Student: The target is a type II toxin-antitoxin system RelE/ParE family toxin from Pseudomonadota, with this sequence: MFRLFVHADAEADLERLWDDKPEAAARIAALLEELEGNQDLLDRLTQHEFGSQSSADFHVSKWQALWKKGKDLWRLKVWALERRNLRYRVVYAFIPGKAHYYVLGIAPRTFDYDPSHELSQRILRAYQTL

The starting nanobody, numbered sequentially along its chain, is: QVQLVESGGGLVQAGGSLRLSCAASGYTFSSLVMGWYRQAPGKERELVAGITPTFGFKYYADSVKGRFTISRDNAKNTVYLQMNSLKPEDTAVYYCAARDLRGDEYSYWGQGTQVTVSS

Predicted complex (target, then binder):
């Protein structure tokens, strides 16, 4: 049975997003609530390119640079927000032995996914605690 | 088919505190976003605070951040608003409301409870 957890760092990201772009924060919060209640959707979170059609709710992709280093890290974007040019990524980890997903951050559209970036290092430190 | 009943309103001096409660009846409380709105005389109704059902993500109007705290108890089907450091400008009718996660509009409303903050 898959479970979804939200790390305190990601909760803080969402709180800051409420101040800046409340419509994006509300939509991301709603998606996270829906995911926890839906085993089929949770199973999709490790399917690279799930939801690639813009008519889907969200699109899943690997964080390739860290995935290649053995970090099971993923990103998703919300198509309703993308259509409004509200380009945020929910960053999460999967821990296969537990069947657990952990949301580790909400990345702004300016984030380049460089592993040396401060946000990447914060996410990696959180990942190491899982 | 959710019924919402507020309680805890009243008259309080500036700087004081009140705790509002909203009892929900209906079998869908644990799946709803709960919120508190307020409306002062001659003003538009405004969102004060909201809380999501599972993770308890909270949001607040800027005017109440640091002073008000929303919480929910799903076992008791109740949502609370703890209001501290009250100001005369907090004077309003406070409404409990509920909506679906994806809804743009709150579908269920309480009748309101008056909060009056005297200087």
């Amino acid at each position: 049975m898959f479970r979804l957890f939200v790390h305190a760092d990601a909760e803080a990201d969402l709180e800051r997003l409420w101040d800046d772009k409340p419509e994006a924060a509300a939509r991301i919060a709603a998606l996270l609530e829906e995911l926890e209640g839906n085993q089929d959707l949770l199973d999709r979170l490790t399917q690279h390119e799930f939801g690639s059609q813009s008519s889907a709710d969200f699109h899943v992709s690997k964080w390739q640079a860290l995935w290649k280093k053995g970090k099971d890290l993923w990103r998703l974007k919300v198509w309703a927000l993308e259509r409004r040019n509200l380009r945020y990524r929910v960053v999460y980890a999967f821990i296969p032995g537990k069947a657990h997903y952990y949301v580790l951050g909400i990345a702004p559209r300016t984030f380049d996914y460089d592993p040396s970036h401060e946000l990447s290092q914060r996410i990696l430190r959180a990942y190491q605690t899982l | 088919q959710v019924q919402l009943v507020e309680s805890g309103g009243g008259l309080v001096q500036a700087g004081g505190s009140l705790r509002l409660s909203c009892a929900a009846s209906g079998y869908t409380f644990s799946s709803l976003v709960m919120g508190w709105y307020r409306q002062a005389p001659g003003k538009e109704r405004e969102l004060v605070a909201g809380i999501t059902p599972t993770f308890g993500f909270k949001y607040y109007a800027d005017s109440v951040k640091g002073r008000f705290t929303i919480s929910r108890d799903n076992a008791k089907n109740t949502v609370y608003l703890q209001m501290n450091s009250l100001k005369p400008e907090d004077t309003a009718v406070y409404y409990c409301a509920a909506r679906d996660l994806r809804g743009d509009e709150y579908s269920y409303w309480g009748q309101g409870t008056q909060v009056t903050v005297s200087s």

Tutor: All the structures and binding outcomes here are computed predictions, not measurements.

Student: What happens with leucine in place of Thr54 and threonine in place of Phe57, both in the binder's CDR2?

Tutor: Binding is predicted to weaken greatly, and no reliable pose emerges. Thr54 had hydrogen-bonded to target Glu33, while Phe57 lay against target Val6, Leu14, Ala29 and Leu32. Threonine probably covers that nonpolar patch poorly, though either mutation could be responsible. The starting design remains the parent.

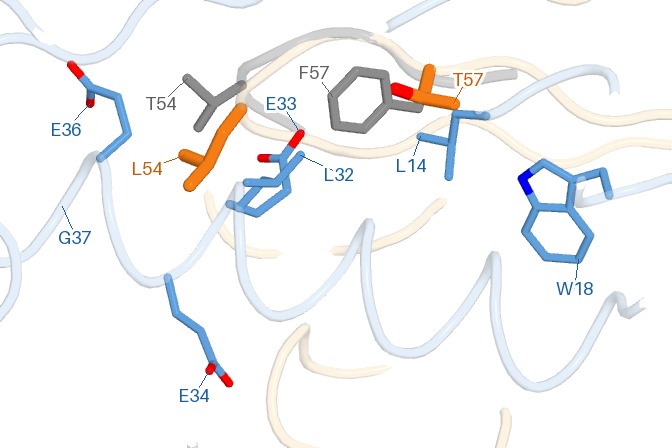
Leu54 and Thr57 overlaid on the earlier pose near target Leu14, Leu32 and Glu33, with old side chains gray, new ones orange and target residues blue. Only one of the repeated predictions is pictured each time, with dashes for its possible hydrogen bonds; the text follows the consensus of the predictions, so the two can differ.

Student: And phenylalanine in place of both Thr54 and Tyr59 in CDR2?

Tutor: The predicted effect is positive, so this becomes the parent. Phe54 gives up the side-chain hydrogen bond to target Glu33 but keeps the backbone one. Phe59 still meets target Trp18 and adds Ala29, a nonpolar surface that may suit a ring without a hydroxyl. Binder Arg102 also leaves target Arg27, a like charge, but loses its salt bridge to target Asp57.

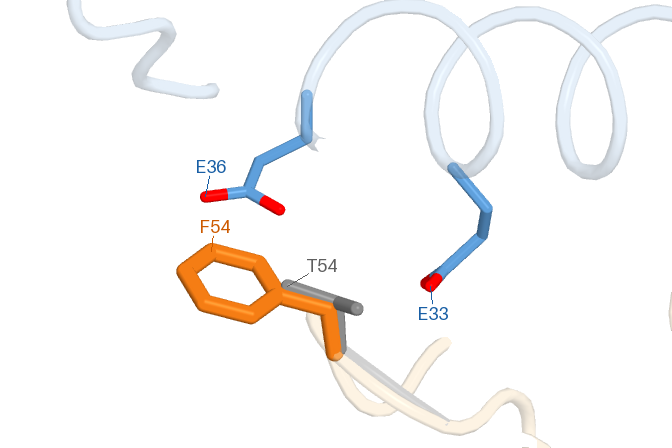
Phenylalanine in place of Thr54, beside target Glu33 and Glu36.

Student: What about isoleucine in place of Phe54 and aspartate in place of Phe59?

Tutor: The modelled interaction gets weaker. Ile54 preserves the backbone bond to target Glu33, but Asp59 loses target Ala29 and sets a charge against Trp18, which seems the likelier cost.

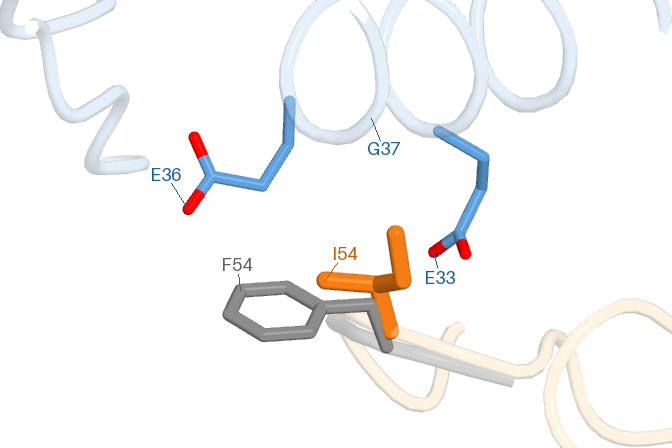
Isoleucine in place of Phe54, near target Glu33, Glu36 and Gly37.

Student: Suppose we put isoleucine in place of Val33 in CDR1, threonine in place of Phe54, and serine in place of Gly103 in CDR3?

Tutor: Predicted binding is essentially unchanged, and the parent stays. Ile33 only grazes target Ala30, Ser103 finds no lasting partner, and Thr54 recovers its side-chain bond to target Glu33. This hints that position 54 needs no ring.

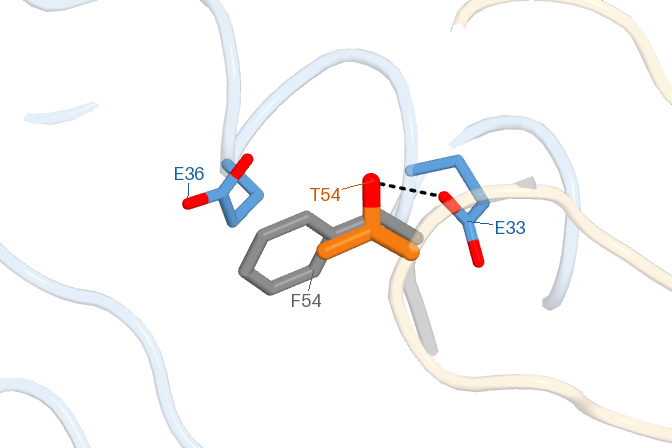
Threonine in place of Phe54, with target Glu33 and Glu36.

Student: How about valine in place of Gly56, tyrosine in place of Phe59 and glutamate in place of Asp100?

Tutor: That is computed to be strongly unfavorable. Tyr59 loses target Ala29, but Val56 merely brushes target Glu33, as glycine did, and Glu100 stays off the target. The contacts don't explain so large a drop.

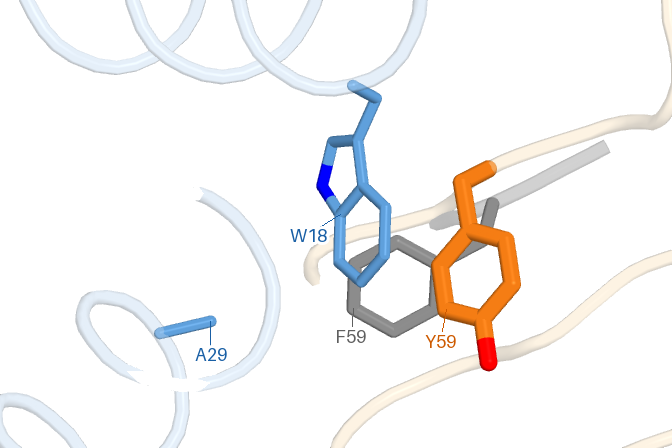
Tyrosine in place of Phe59, near target Trp18 and Ala29.

Student: And alanine in place of Gly56, lysine in place of Phe59 and isoleucine in place of Leu101?

Tutor: These are predicted to weaken binding. Ala56 hardly engages, and Ile101 in CDR3 rests on target Ala30 and Glu33 as leucine did. Lys59 retains target Trp18 but loses Ala29, suggesting that a flexible, charged chain is a poor substitute for the ring.

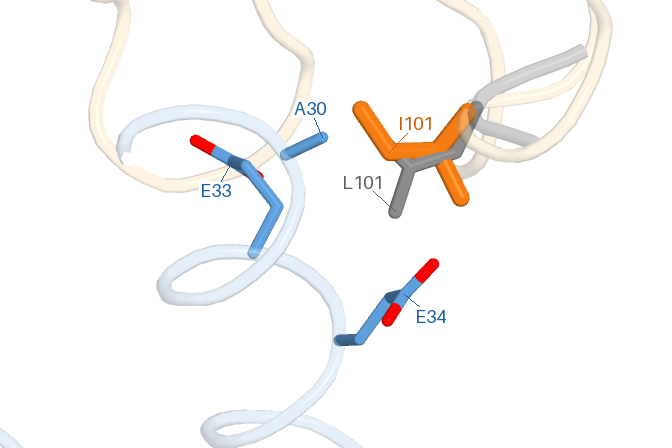
Isoleucine in place of Leu101, by target Ala30, Glu33 and Glu34.

Student: What comes of methionine in place of Phe55, arginine in place of Phe57 and tyrosine in place of Phe59?

Tutor: The predicted effect is strongly negative, with no trustworthy pose. The rings at 55 and 57 together covered target Leu4, Val6, Leu14 and Leu32. Removing both while bringing a charge to that hydrophobic surface plausibly undoes the fit.

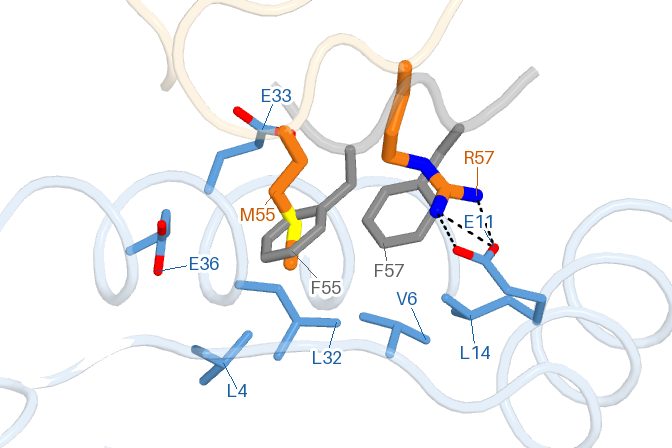
Methionine in place of Phe55 and arginine in place of Phe57, with target Leu4, Val6, Leu14 and Leu32.

Student: What about tyrosine in place of Phe54, lysine in place of Gly56 and leucine in place of Arg102?

Tutor: This design is computed to be unfavorable. Tyr54 gains a hydrogen bond to target Arg3, but Lys56 finds no salt bridge, and Leu102 forfeits arginine's bridge to target Glu34. That lost charge pair may outweigh the gain.

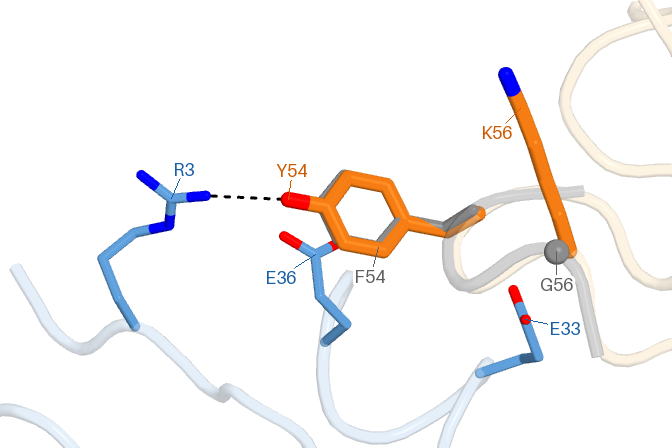
Tyrosine in place of Phe54 and lysine in place of Gly56, near target Arg3, Glu33 and Glu36.

Student: And valine in place of Phe55, leucine in place of Phe57 and glycine in place of Leu101?

Tutor: The modelled interaction gets much weaker, and the binder cannot be placed reliably. Both rings shrink, and the side chain against target Ala30 and Glu33 disappears. Staying nonpolar apparently isn't enough when so much bulk goes.

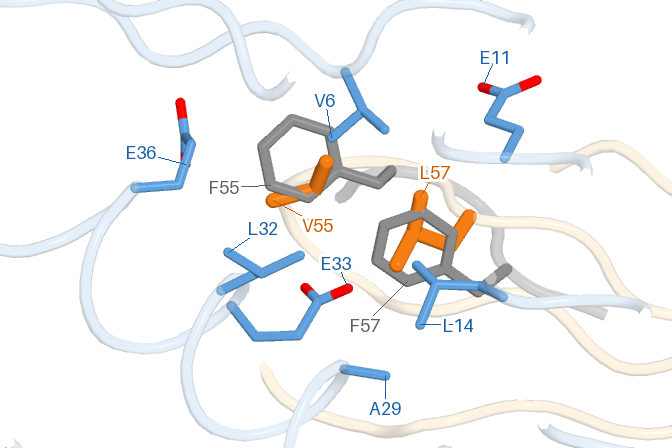
Valine in place of Phe55 and leucine in place of Phe57, with target Val6, Leu14, Ala29 and Leu32.

Student: How does the binder fare with glycine in place of Phe55, arginine in place of Gly56 and tyrosine in place of Phe59?

Tutor: Binding is predicted to strengthen, making this the parent. The pose shifts. Gly55 sheds the ring's packing but keeps its backbone bond to target Glu33. Arg56 adds its own backbone bond there and a salt bridge to target Glu36, while Tyr59 now hydrogen-bonds to target Asp19. Glycine may let the loop bring arginine to the acidic residues, but these mutations can't be credited separately.

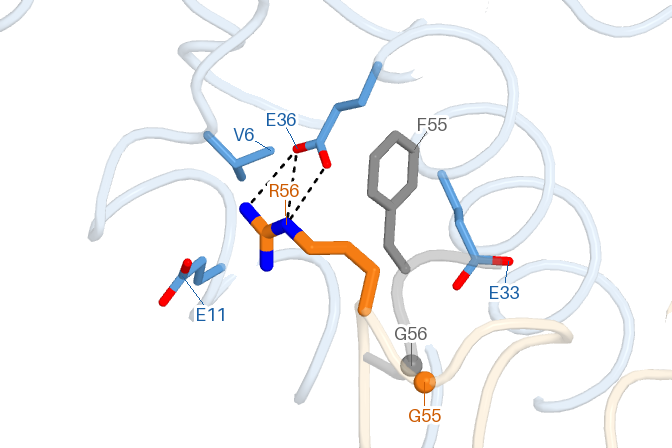
Glycine in place of Phe55 and arginine in place of Gly56, with the old binder overlaid on the new pose near target Glu11, Glu33 and Glu36.

Student: From there, what about tyrosine in place of Phe54, lysine in place of Phe57 and methionine in place of Tyr59?

Tutor: The predicted effect is very negative. Tyr54 behaves like phenylalanine. Lys57 pairs with target Glu36 but abandons Val6 and Ala29, and Met59 keeps only target Trp18. A salt bridge seems poor compensation for the lost packing and the bond to target Asp19.

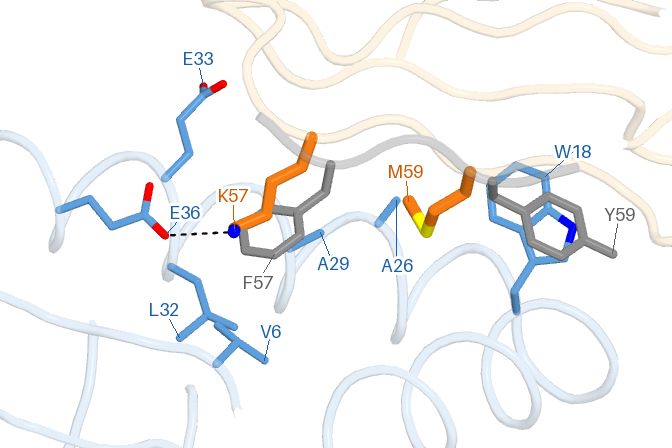
Lysine in place of Phe57 and methionine in place of Tyr59, near target Trp18, Ala29, Leu32 and Glu36.

Student: And isoleucine in place of Phe54, phenylalanine in place of Arg99 and aspartate in place of Gly103?

Tutor: The computed effect is about neutral, so the parent is retained. Ile54 holds target Glu33 as before, through a backbone bond that needs no particular side chain. Neither CDR3 replacement steadily touches the target, so Arg99's packing against target Glu23 looks dispensable here.

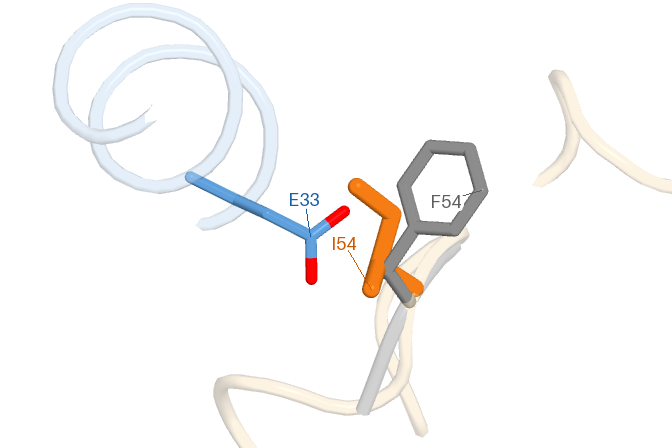
Isoleucine in place of Phe54, next to target Glu33.

Student: What happens with isoleucine in place of Val33 and phenylalanine in place of both Tyr59 and Leu101?

Tutor: The modelled interaction gets stronger, and all of these carry forward. In a shifted pose, Ile33 spans target Ala26 and Ala30. Phe59 trades target Glu15 and Asp19 for Leu14 and Ala29, keeping Trp18, and Phe101 settles on target Ala30 and Glu34. Binder Arg56 also reaches target Glu11. Fuller cover of the alanine-rich helix face is a plausible shared reason.

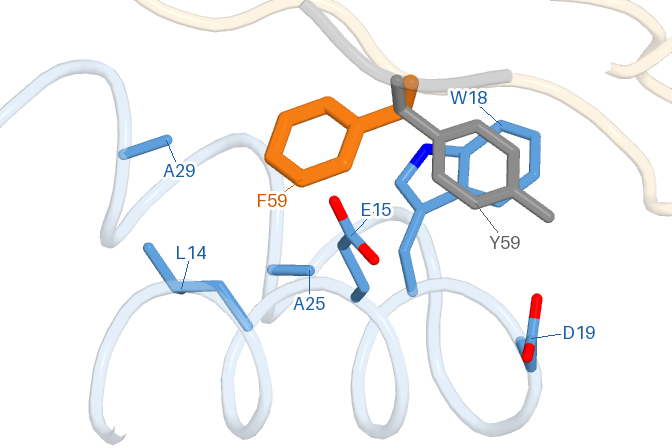
Phenylalanine in place of Tyr59, among target Leu14, Trp18, Asp19 and Ala29.

Student: What about glycine in place of Arg56 and isoleucine in place of Arg99?

Tutor: They are computed to be unfavorable. Gly56 keeps the backbone bond to target Glu33 but loses the salt bridges to Glu11 and Glu36. Ile99 drops a hydrogen bond to target Glu23's backbone. Since replacing Arg99 was tolerated earlier, Arg56 is probably the greater loss.

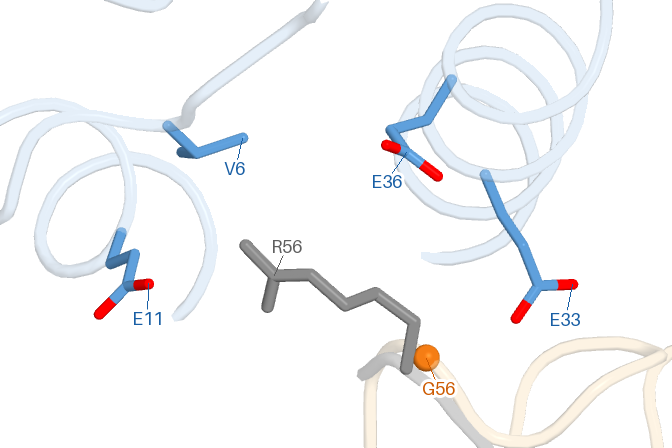
Glycine in place of Arg56, near target Glu11, Glu33 and Glu36.

Student: And histidine in place of Ile33, glutamate in place of Phe54 and leucine in place of Phe59?

Tutor: Binding is predicted to weaken sharply. His33 exchanges target Ala30 for Trp18, and Leu59 no longer reaches target Ala29. Glu54 keeps its contacts but puts an acid beside target Glu33. Repulsion and thinner packing could both contribute.

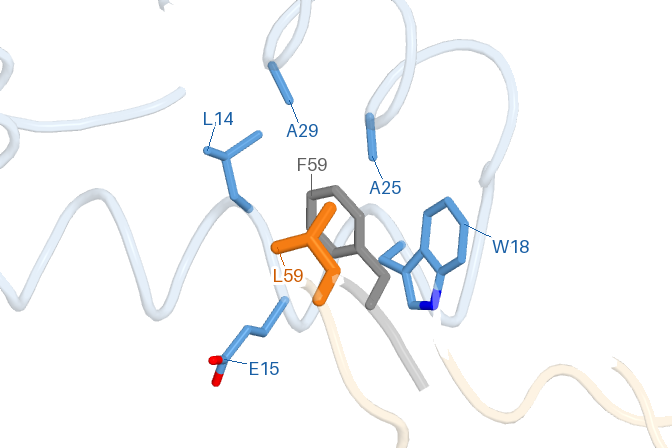
Leucine in place of Phe59, near target Leu14, Trp18 and Ala29.

Student: How about serine in place of Ile33 and tyrosine in place of Phe57?

Tutor: The computed effect is strongly negative. Ser33 loses target Ala26 and only skims Ala30. Tyr57 hydrogen-bonds to target Glu36 but leaves Leu14, and binder Arg56 loses target Glu11. Polar groups seem ill suited to these nonpolar sites.

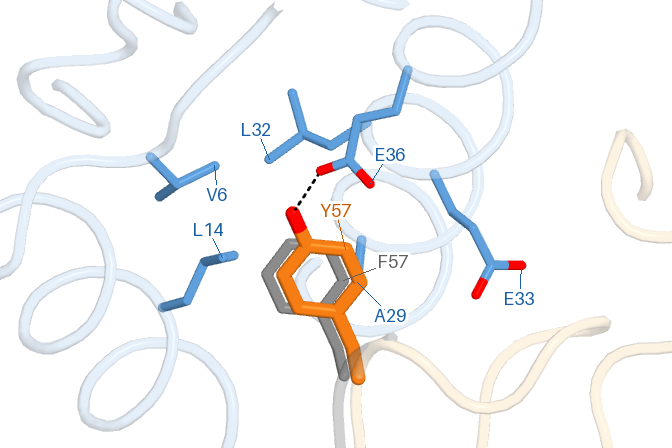
Tyrosine in place of Phe57, near target Leu14, Leu32 and Glu36.

Student: Which design comes out best overall?

Tutor: The one with Ile33, Phe54, Gly55, Arg56, Phe59 and Phe101. It has a confidently modelled interface and is predicted to bind far better than the start: QVQLVESGGGLVQAGGSLRLSCAASGYTFSSLIMGWYRQAPGKERELVAGITPFGRFKFYADSVKGRFTISRDNAKNTVYLQMNSLKPEDTAVYYCAARDFRGDEYSYWGQGTQVTVSS

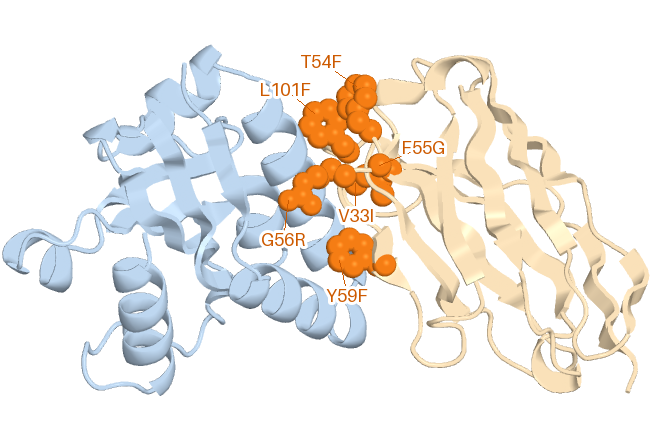
The final complex, with the target pale blue, the binder pale orange and side chains that differ from the start as orange spheres.

Student: So what does this target want from a binder?

Tutor: The predictions favor hydrophobic cover for its helical surface, with positive charges alongside. Binder Phe57 and Phe59 cover target Leu14, Trp18, Ala29 and Leu32, while Ile33 and Phe101 flank target Ala30. Binder Thr52 and the backbone of positions 54 to 56 hydrogen-bond to target Glu33. Arg56, next to Gly55, pairs with target Glu11 and Glu36, and Arg102 with target Glu34 and Asp57. Position 54 appears to accept several uncharged side chains, and 103 contributes little.

The predictions argue against small or polar residues at binder position 33, an acid at 54, charged or nonaromatic residues at 59, and removing the arginines at 56 or 102. Every design replacing Phe57 is predicted to bind far worse. Since mutations always come in groups, each of these preferences remains an inference.